# Designing a minibinder for a LuxR-family regulator

How can a small helical protein grip a surface that is both charged and greasy? This site on a LuxR-family transcriptional regulator from Cellulomonas fimi sets arginines, which need polar partners once water is displaced, beside hydrophobic side chains that favor burial.

Target: MSMLETRETAGTVTEALTRRERVVLGELAEDVTLEEIATRLFVTRNTVKSQVRSVYRKIGVSTRAEAVAWAVAHGIR

Starting binder, 70 residues: SEREREIDAIVADFARYLHENRRRLNLDIARAAYQRYVDIVDQRFPELPDRAFLRVMRRLARVARRALAQ

Here is the predicted structure of the unmutated complex.
Amino acid sequence: MSMLETRETAGTVTEALTRRERVVLGELAEDVTLEEIATRLFVTRNTVKSQVRSVYRKIGVSTRAEAVAWAVAHGIR
Amino acid sequence: SEREREIDAIVADFARYLHENRRRLNLDIARAAYQRYVDIVDQRFPELPDRAFLRVMRRLARVARRALAQ
């Protein structure tokens, strides 16, 4: 199962991450704050929070630790 | 390479845009322009690896920060 794949299967819909969402997820896997990510990517903190929320929804997690584990498992770093 | 030259041209065009608009430039305007240029690169080079795309985002961000510091 690819993290880039939109999949509609038995009761589960997995939306594909956009490239920007993959970039934000890769930054989350670093030991940095959301504010640091916002600075690095030249966006607002609220934009980062929105992107993080979208990533969590698409990959089906609710915590940063889960998102980081998902990223490691799928080769996003 | 041809892709590298095209990306360089997009970054240069962004820098030119910010310079031309320097009298009204603020963080909101710079962020909006930055976002548009990131979108251009994303659409133009969908095959660009994520790390290379991140490097281009960082280049555009540096250009924007330099323009705001002027």

Every structure and outcome here is computed, with no laboratory measurement behind it. Each candidate is built on, and compared with, the best design so far, called the template. Mutated residues belong to the binder, and the partners they touch belong to the target.

## The binder's loop and nearby helices

Candidate 1 changes Pro49 to Ser, at a loop position with no steady target contact. Can it out-bind the template?

Prediction: Yes, it can, and it becomes the template. Ser49 has no steady partner either, so contacts do not explain the gain.

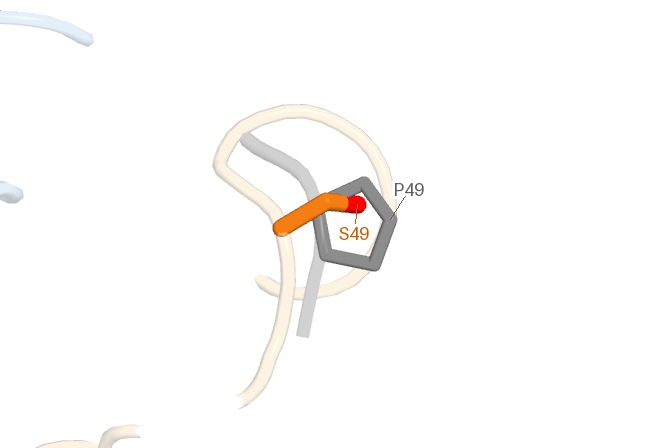
Pro49 to Ser has no target residue near enough to draw; close-ups show old side chains in gray, new ones in orange and target residues in blue. The close-ups each come from a single predicted structure, whose polar contacts are dashed; the discussion ignores those that don't recur across predictions.

Candidate 2 changes Asp50 to Asn and Phe53 to Ala in helix 3. Asp50 forms a salt bridge with Arg22, while Phe53 rests against Arg19 and Arg20. Is this an upgrade?

Prediction: No, a downgrade. Neutral Asn50 touches Arg22 without the salt bridge, and Ala53 reaches only Arg19. Either loss could contribute.

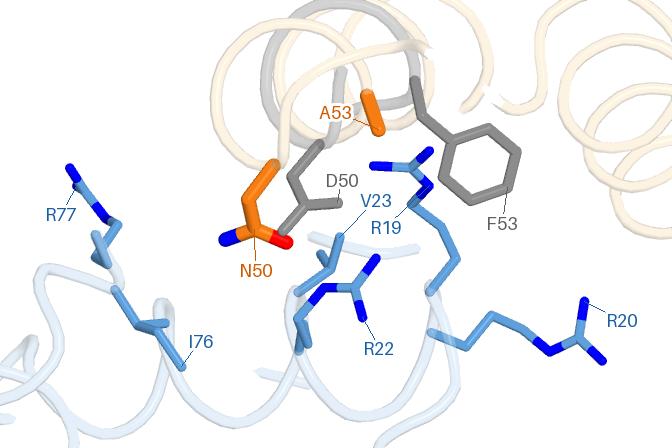
Asp50 to Asn and Phe53 to Ala, with the target's Arg19, Arg20 and Arg22.

Candidate 3 changes Val38 to His, Phe53 to Tyr and Ala61 to Glu. Val38, in helix 2, touches Arg20; Phe53 meets Arg19 and Arg20; Ala61, in helix 3, meets Phe42. How does binding respond?

Prediction: Very unfavorably. His38 hydrogen-bonds to Arg20 and Tyr53 lies against Arg19 and Val23, but Glu61 puts a charge beside hydrophobic Phe42, one possible cost.

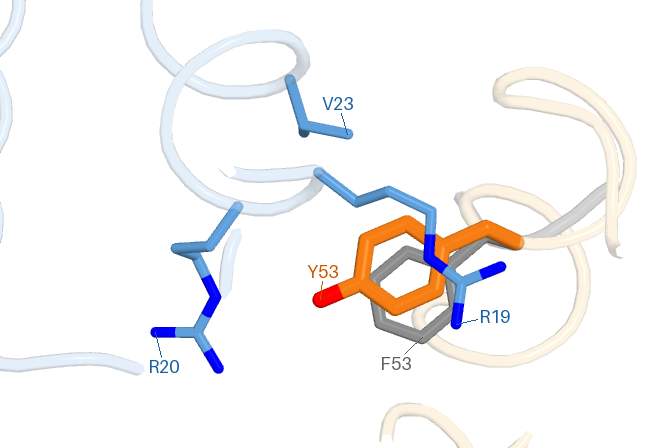
Phe53 to Tyr, with the target's Arg19, Arg20 and Val23.

## Around the target's Phe42 and Arg19

Candidate 4 changes Ala64 to Trp, where helix 3 sits against Phe42. Can this variant bind more tightly?

Prediction: No, it falls far short, with no reliable bound arrangement. There is probably too little room for tryptophan.

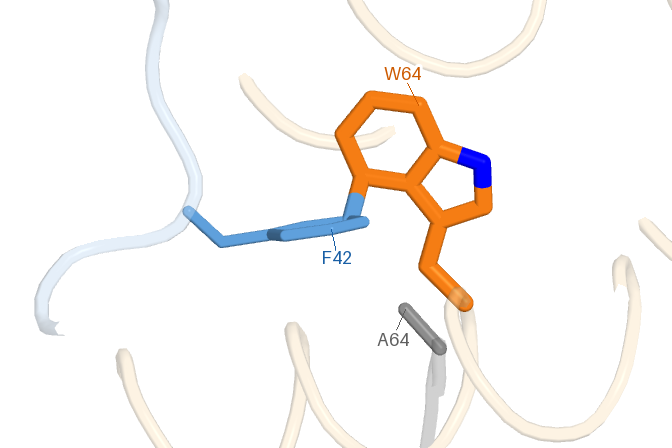
Ala64 to Trp, with the target's Phe42.

Candidate 5 changes Val38 to Glu and Phe53 to Gln. Both original residues touch Arg20, and Phe53 also touches Arg19. Is the pair an upgrade?

Prediction: No, a steep downgrade, although Glu38 forms a salt bridge with Arg20 and Gln53 hydrogen-bonds to Arg19. Polar bonds may not repay the loss of nonpolar cover along the arginines' stems.

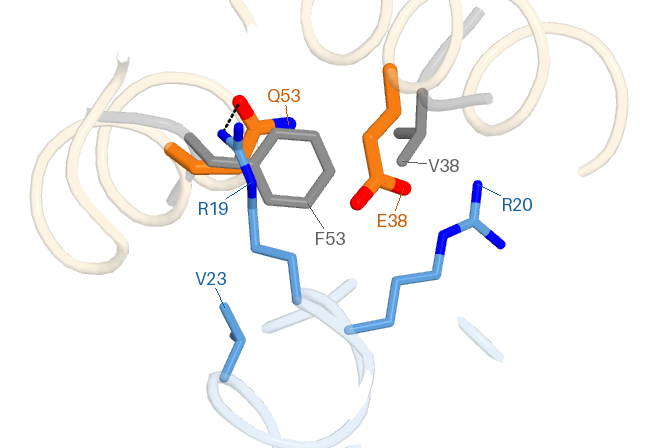
Val38 to Glu and Phe53 to Gln, with the target's Arg19, Arg20 and Val23.

Candidate 6 changes Glu47 to Arg, Phe53 to Tyr and Ala64 to Lys. The loop's Glu47 grazes Arg19, Phe53 covers Arg19 and Arg20, and Ala64 meets Phe42. What happens to binding?

Prediction: It suffers badly, and the binder's placement becomes uncertain. Crowding at position 64 or added positive charge near the target's arginines could be responsible.

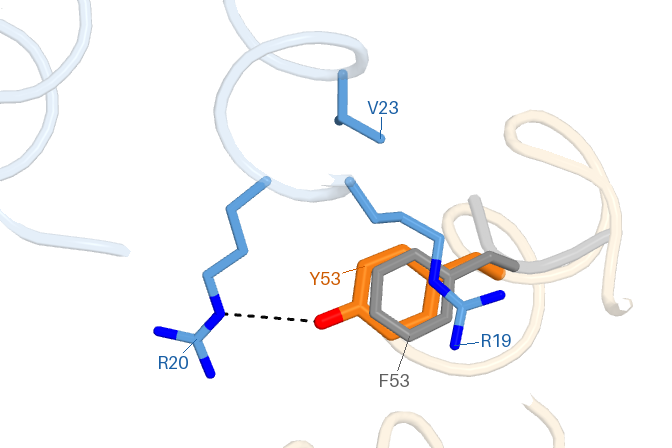
Phe53 to Tyr, with the target's Arg19, Arg20 and Val23.

Candidate 7 changes Asp42 to Gln, Phe53 to Trp and Leu68 to Arg. Asp42, in helix 2, pairs with Arg19; Phe53 touches Arg19 and Arg20; Leu68, in helix 3, touches Phe42. Can it beat the template?

Prediction: No, it trails far behind. Gln42 offers Arg19 a hydrogen bond in place of a salt bridge, Trp53 meets Arg19 and Val23, and Arg68 brings charge to Phe42. The binder's Asp39 also loses its salt bridge to Arg20, so weaker charge pairing may contribute.

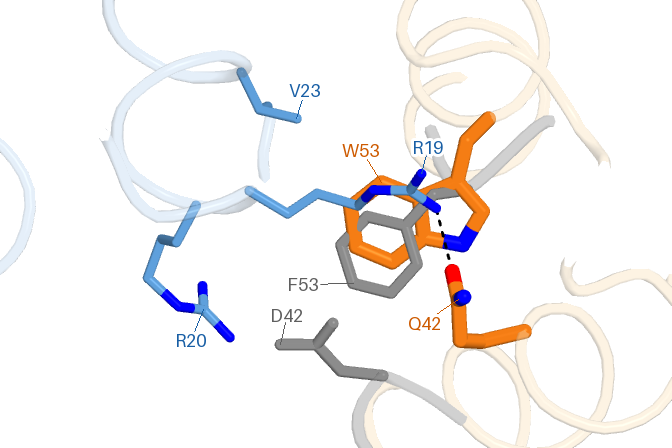
Phe53 to Trp and Asp42 to Gln, with the target's Arg19, Arg20 and Val23.

Candidate 8 changes Tyr34 to Ile in helix 2. The tyrosine nestles against Leu41 and Phe42 and hydrogen-bonds to Leu41's backbone. Is isoleucine an upgrade?

Prediction: No, a major downgrade. Ile34 keeps only the Phe42 contact, suggesting that tyrosine's reach and hydroxyl matter.

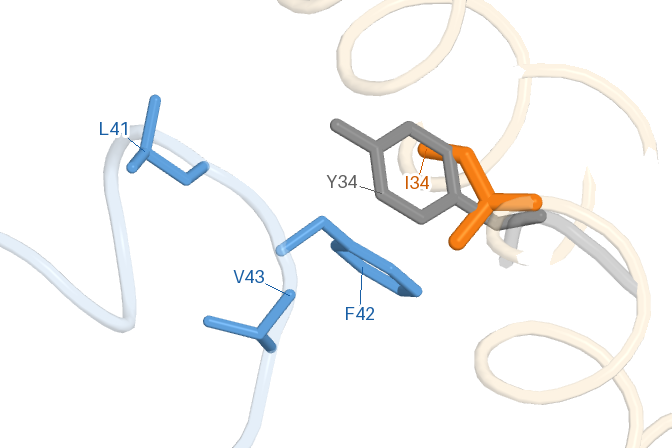
Tyr34 to Ile, with the target's Leu41, Phe42 and Val43.

## Along the binder's helices 2 and 3

Candidate 9 changes Ile29 to Thr, Gln35 to Ser and Phe53 to Val. In helix 2, Ile29 has no steady partner and Gln35 brushes Arg20 and Val43; Phe53 lies against Arg19 and Arg20. What is the effect on binding?

Prediction: Favorable, and all three mutations enter the template. Thr29 stays clear of the target, Ser35 hydrogen-bonds to Arg20, Val53 touches Arg19, and the binder's Asp50 gains a salt bridge to Arg19. Smaller side chains may let the arginines settle better, though no single mutation can be credited.

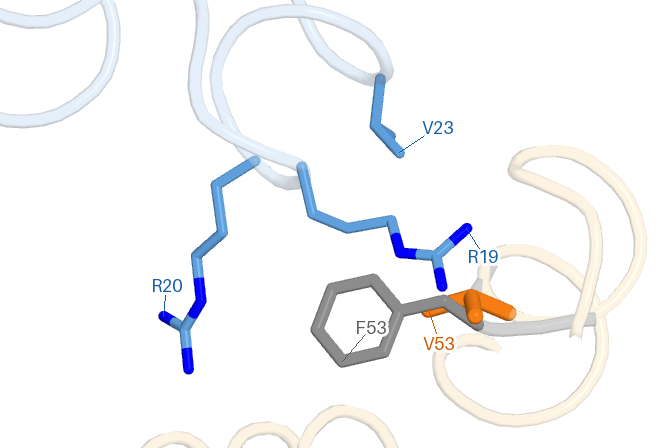
Phe53 to Val, with the target's Arg19, Arg20 and Val23.

Candidate 10 changes Met57 to Gln, Ala64 to Asn and Leu68 to Gln, all in helix 3. Met57 touches Val23, and the others touch Phe42. Can it outdo the template?

Prediction: No, it falls far short, and no dependable complex emerges. Amides probably make poor partners for these hydrophobic groups.

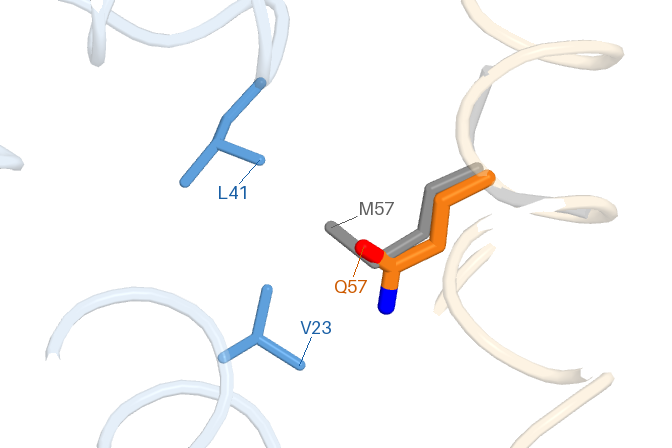
Met57 to Gln, overlaid on the template's pose, with the target's Val23 and Leu41.

Candidate 11 changes Arg31 to Glu, Leu54 to Ser and Leu68 to Tyr. Arg31, in helix 2, spans Phe42, Val43 and Thr44; Leu54, in helix 3, skims Val23, Glu27 and Leu41; Leu68 meets Phe42. Is this an upgrade?

Prediction: No, a large downgrade. Ser54 touches Val23, but Glu31 keeps only Val43 and Tyr68 has no steady contact. Uncovering Phe42 is a plausible cause.

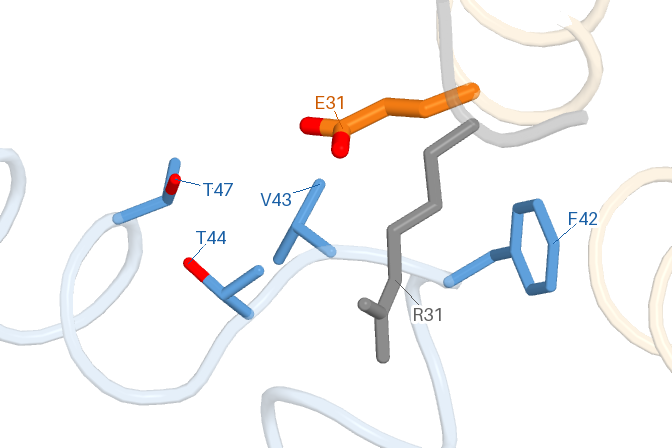
Arg31 to Glu, with the target's Phe42, Val43 and Thr44.

Candidate 12 changes Ala15 to Glu, Ser35 to Asp and Asp50 to Asn. Ala15, in helix 1, has no steady partner; Ser35 hydrogen-bonds to Arg20; Asp50 bridges Arg19 and Arg22. How does binding fare?

Prediction: It suffers greatly. Glu15 stays off the interface and Asp35 gains a salt bridge to Arg20, while Asn50 trades its salt bridges for hydrogen bonds. As in candidate 2, removing the charge at position 50 may be costly.

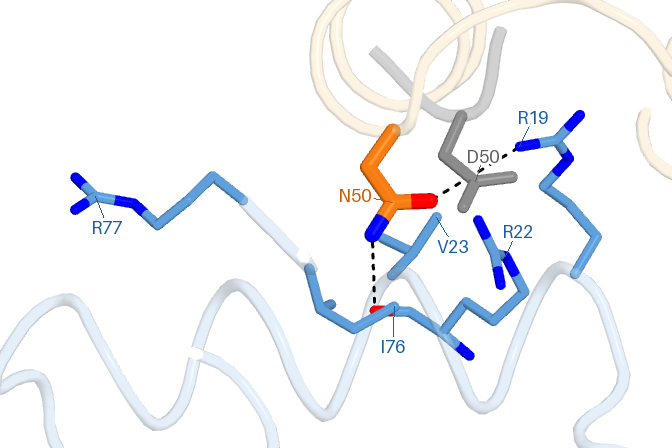
Asp50 to Asn, with the target's Arg19, Arg22 and Val23.

## From the target's Arg19 to its Arg40 and Leu41

Candidate 13 changes Arg31 to Ile, Met57 to Leu and Ala61 to Ile. Arg31 covers Phe42 through Thr44, Met57 touches Val23, and Ala61 touches Phe42. Can it out-bind the template?

Prediction: No, it falls short. Ile31 misses Thr44, Leu57 loses Val23, and Ile61 adds a contact with Leu41 while the binder's Tyr34 loses its hold there. Extra bulk at 61 may displace the tyrosine.

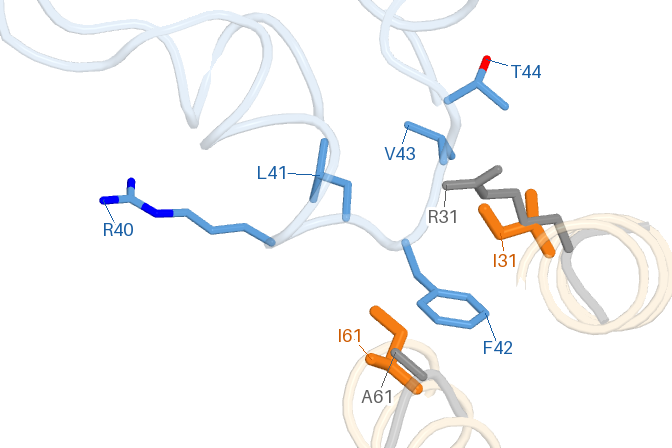
Arg31 to Ile and Ala61 to Ile, with the target's Leu41, Phe42, Val43 and Thr44.

Candidate 14 changes Val53 to Thr, swapping a methyl for a hydroxyl on a side chain that touches Arg19. Is that an upgrade?

Prediction: No, a severe downgrade. Thr53 still touches Arg19, but the binder's Ser35 and Ser49 lose hydrogen bonds to Arg20 and Arg19, respectively. With shape nearly unchanged, polarity probably unsettles this network.

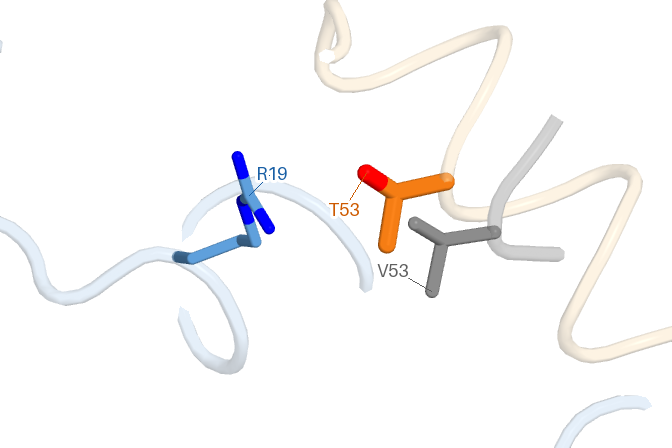
Val53 to Thr, with the target's Arg19.

Candidate 15 changes Tyr34 to His and Asp42 to Glu. Tyr34 holds Leu41 and Phe42, while Asp42 lies against Arg19 in a salt bridge. What is the effect on binding?

Prediction: Unfavorable. Glu42 preserves the salt bridge, but His34 retains only Phe42. Losing Leu41 echoes candidate 8, although the longer acid may also contribute.

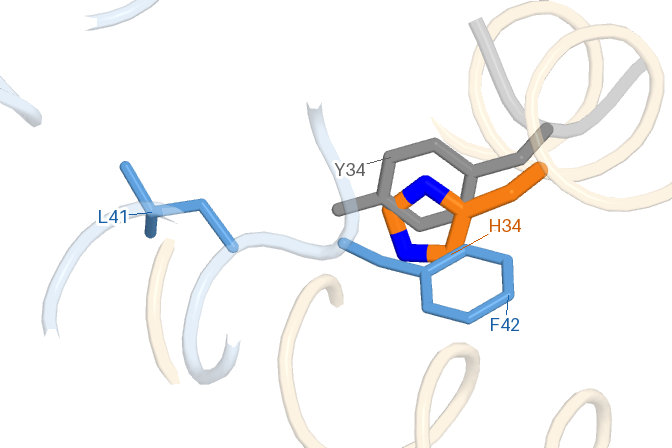
Tyr34 to His, with the target's Leu41 and Phe42.

Candidate 16 changes Leu27 to Lys, Leu54 to Met and Arg58 to Tyr. Leu27, in helix 2, touches Phe42; Leu54 skims Val23, Glu27 and Leu41; Arg58, in helix 3, grazes Glu27. Can it surpass the template?

Prediction: No, it roughly ties, so the template stays. Met54 meets Val23, and Tyr58 hydrogen-bonds to Glu27 while touching Arg40 and Leu41. Lys27 loses Phe42, perhaps canceling those gains.

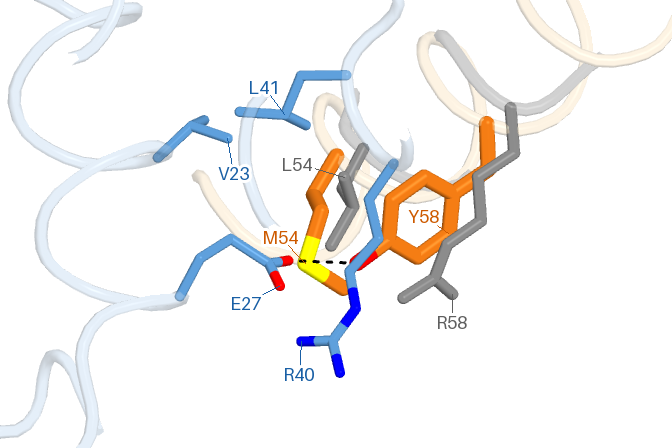
Arg58 to Tyr and Leu54 to Met, with the target's Val23, Glu27, Arg40 and Leu41.

Candidate 17 changes Ala15 to Glu and Arg58 to Leu. Ala15 lacks a steady partner, and Arg58 only brushes Glu27. Is this an upgrade?

Prediction: Yes, an upgrade, and both mutations are kept. Leu58 rests against Arg40, plausibly replacing like-charge repulsion with nonpolar contact. Glu15 has no steady contact, but could help through overall charge.

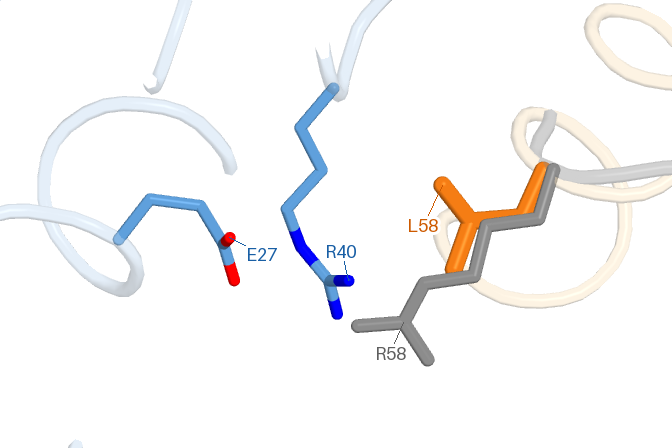
Arg58 to Leu, with the target's Glu27 and Arg40.

## What this target wants

Candidate 17 is the best design, predicted to bind far better than the start, with a confidently modelled interface. It carries Glu15, Thr29, Ser35, Ser49, Val53 and Leu58.

Final binder: SEREREIDAIVADFERYLHENRRRLNLDTARAAYSRYVDIVDQRFPELSDRAVLRVMLRLARVARRALAQ

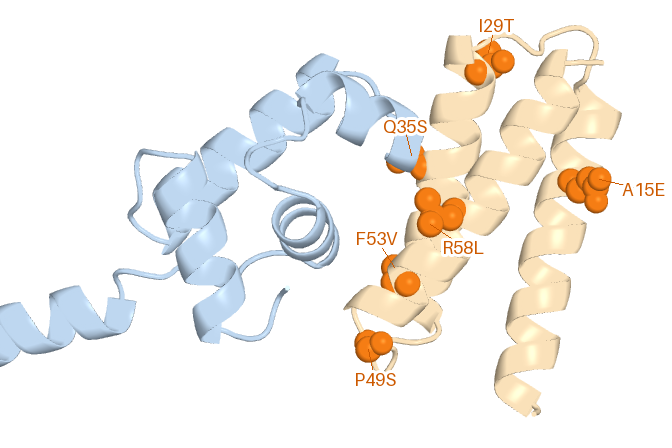
The final complex, with the target pale blue, the binder pale orange and side chains that differ from the start as orange spheres.

At the target's Arg19, Arg20 and Arg22, the predictions favor acids at binder positions 39, 42 and 50, a small hydrogen-bonding Ser35, and nonpolar Val38 and Val53. Around the target's Phe42, they favor small Ala61 and Ala64, Leu68, the long Arg31, and Tyr34 reaching to Leu41's backbone. Between these patches, they favor the binder's Met57 against Val23 and its uncharged Leu58 against Arg40.

The predictions discourage bulk at binder position 64, polarity at 53, and losing Tyr34 or the charge of Asp50. Only Ala64 to Trp, Val53 to Thr and Tyr34 to Ile isolate these penalties; the other warnings rest on combined mutations.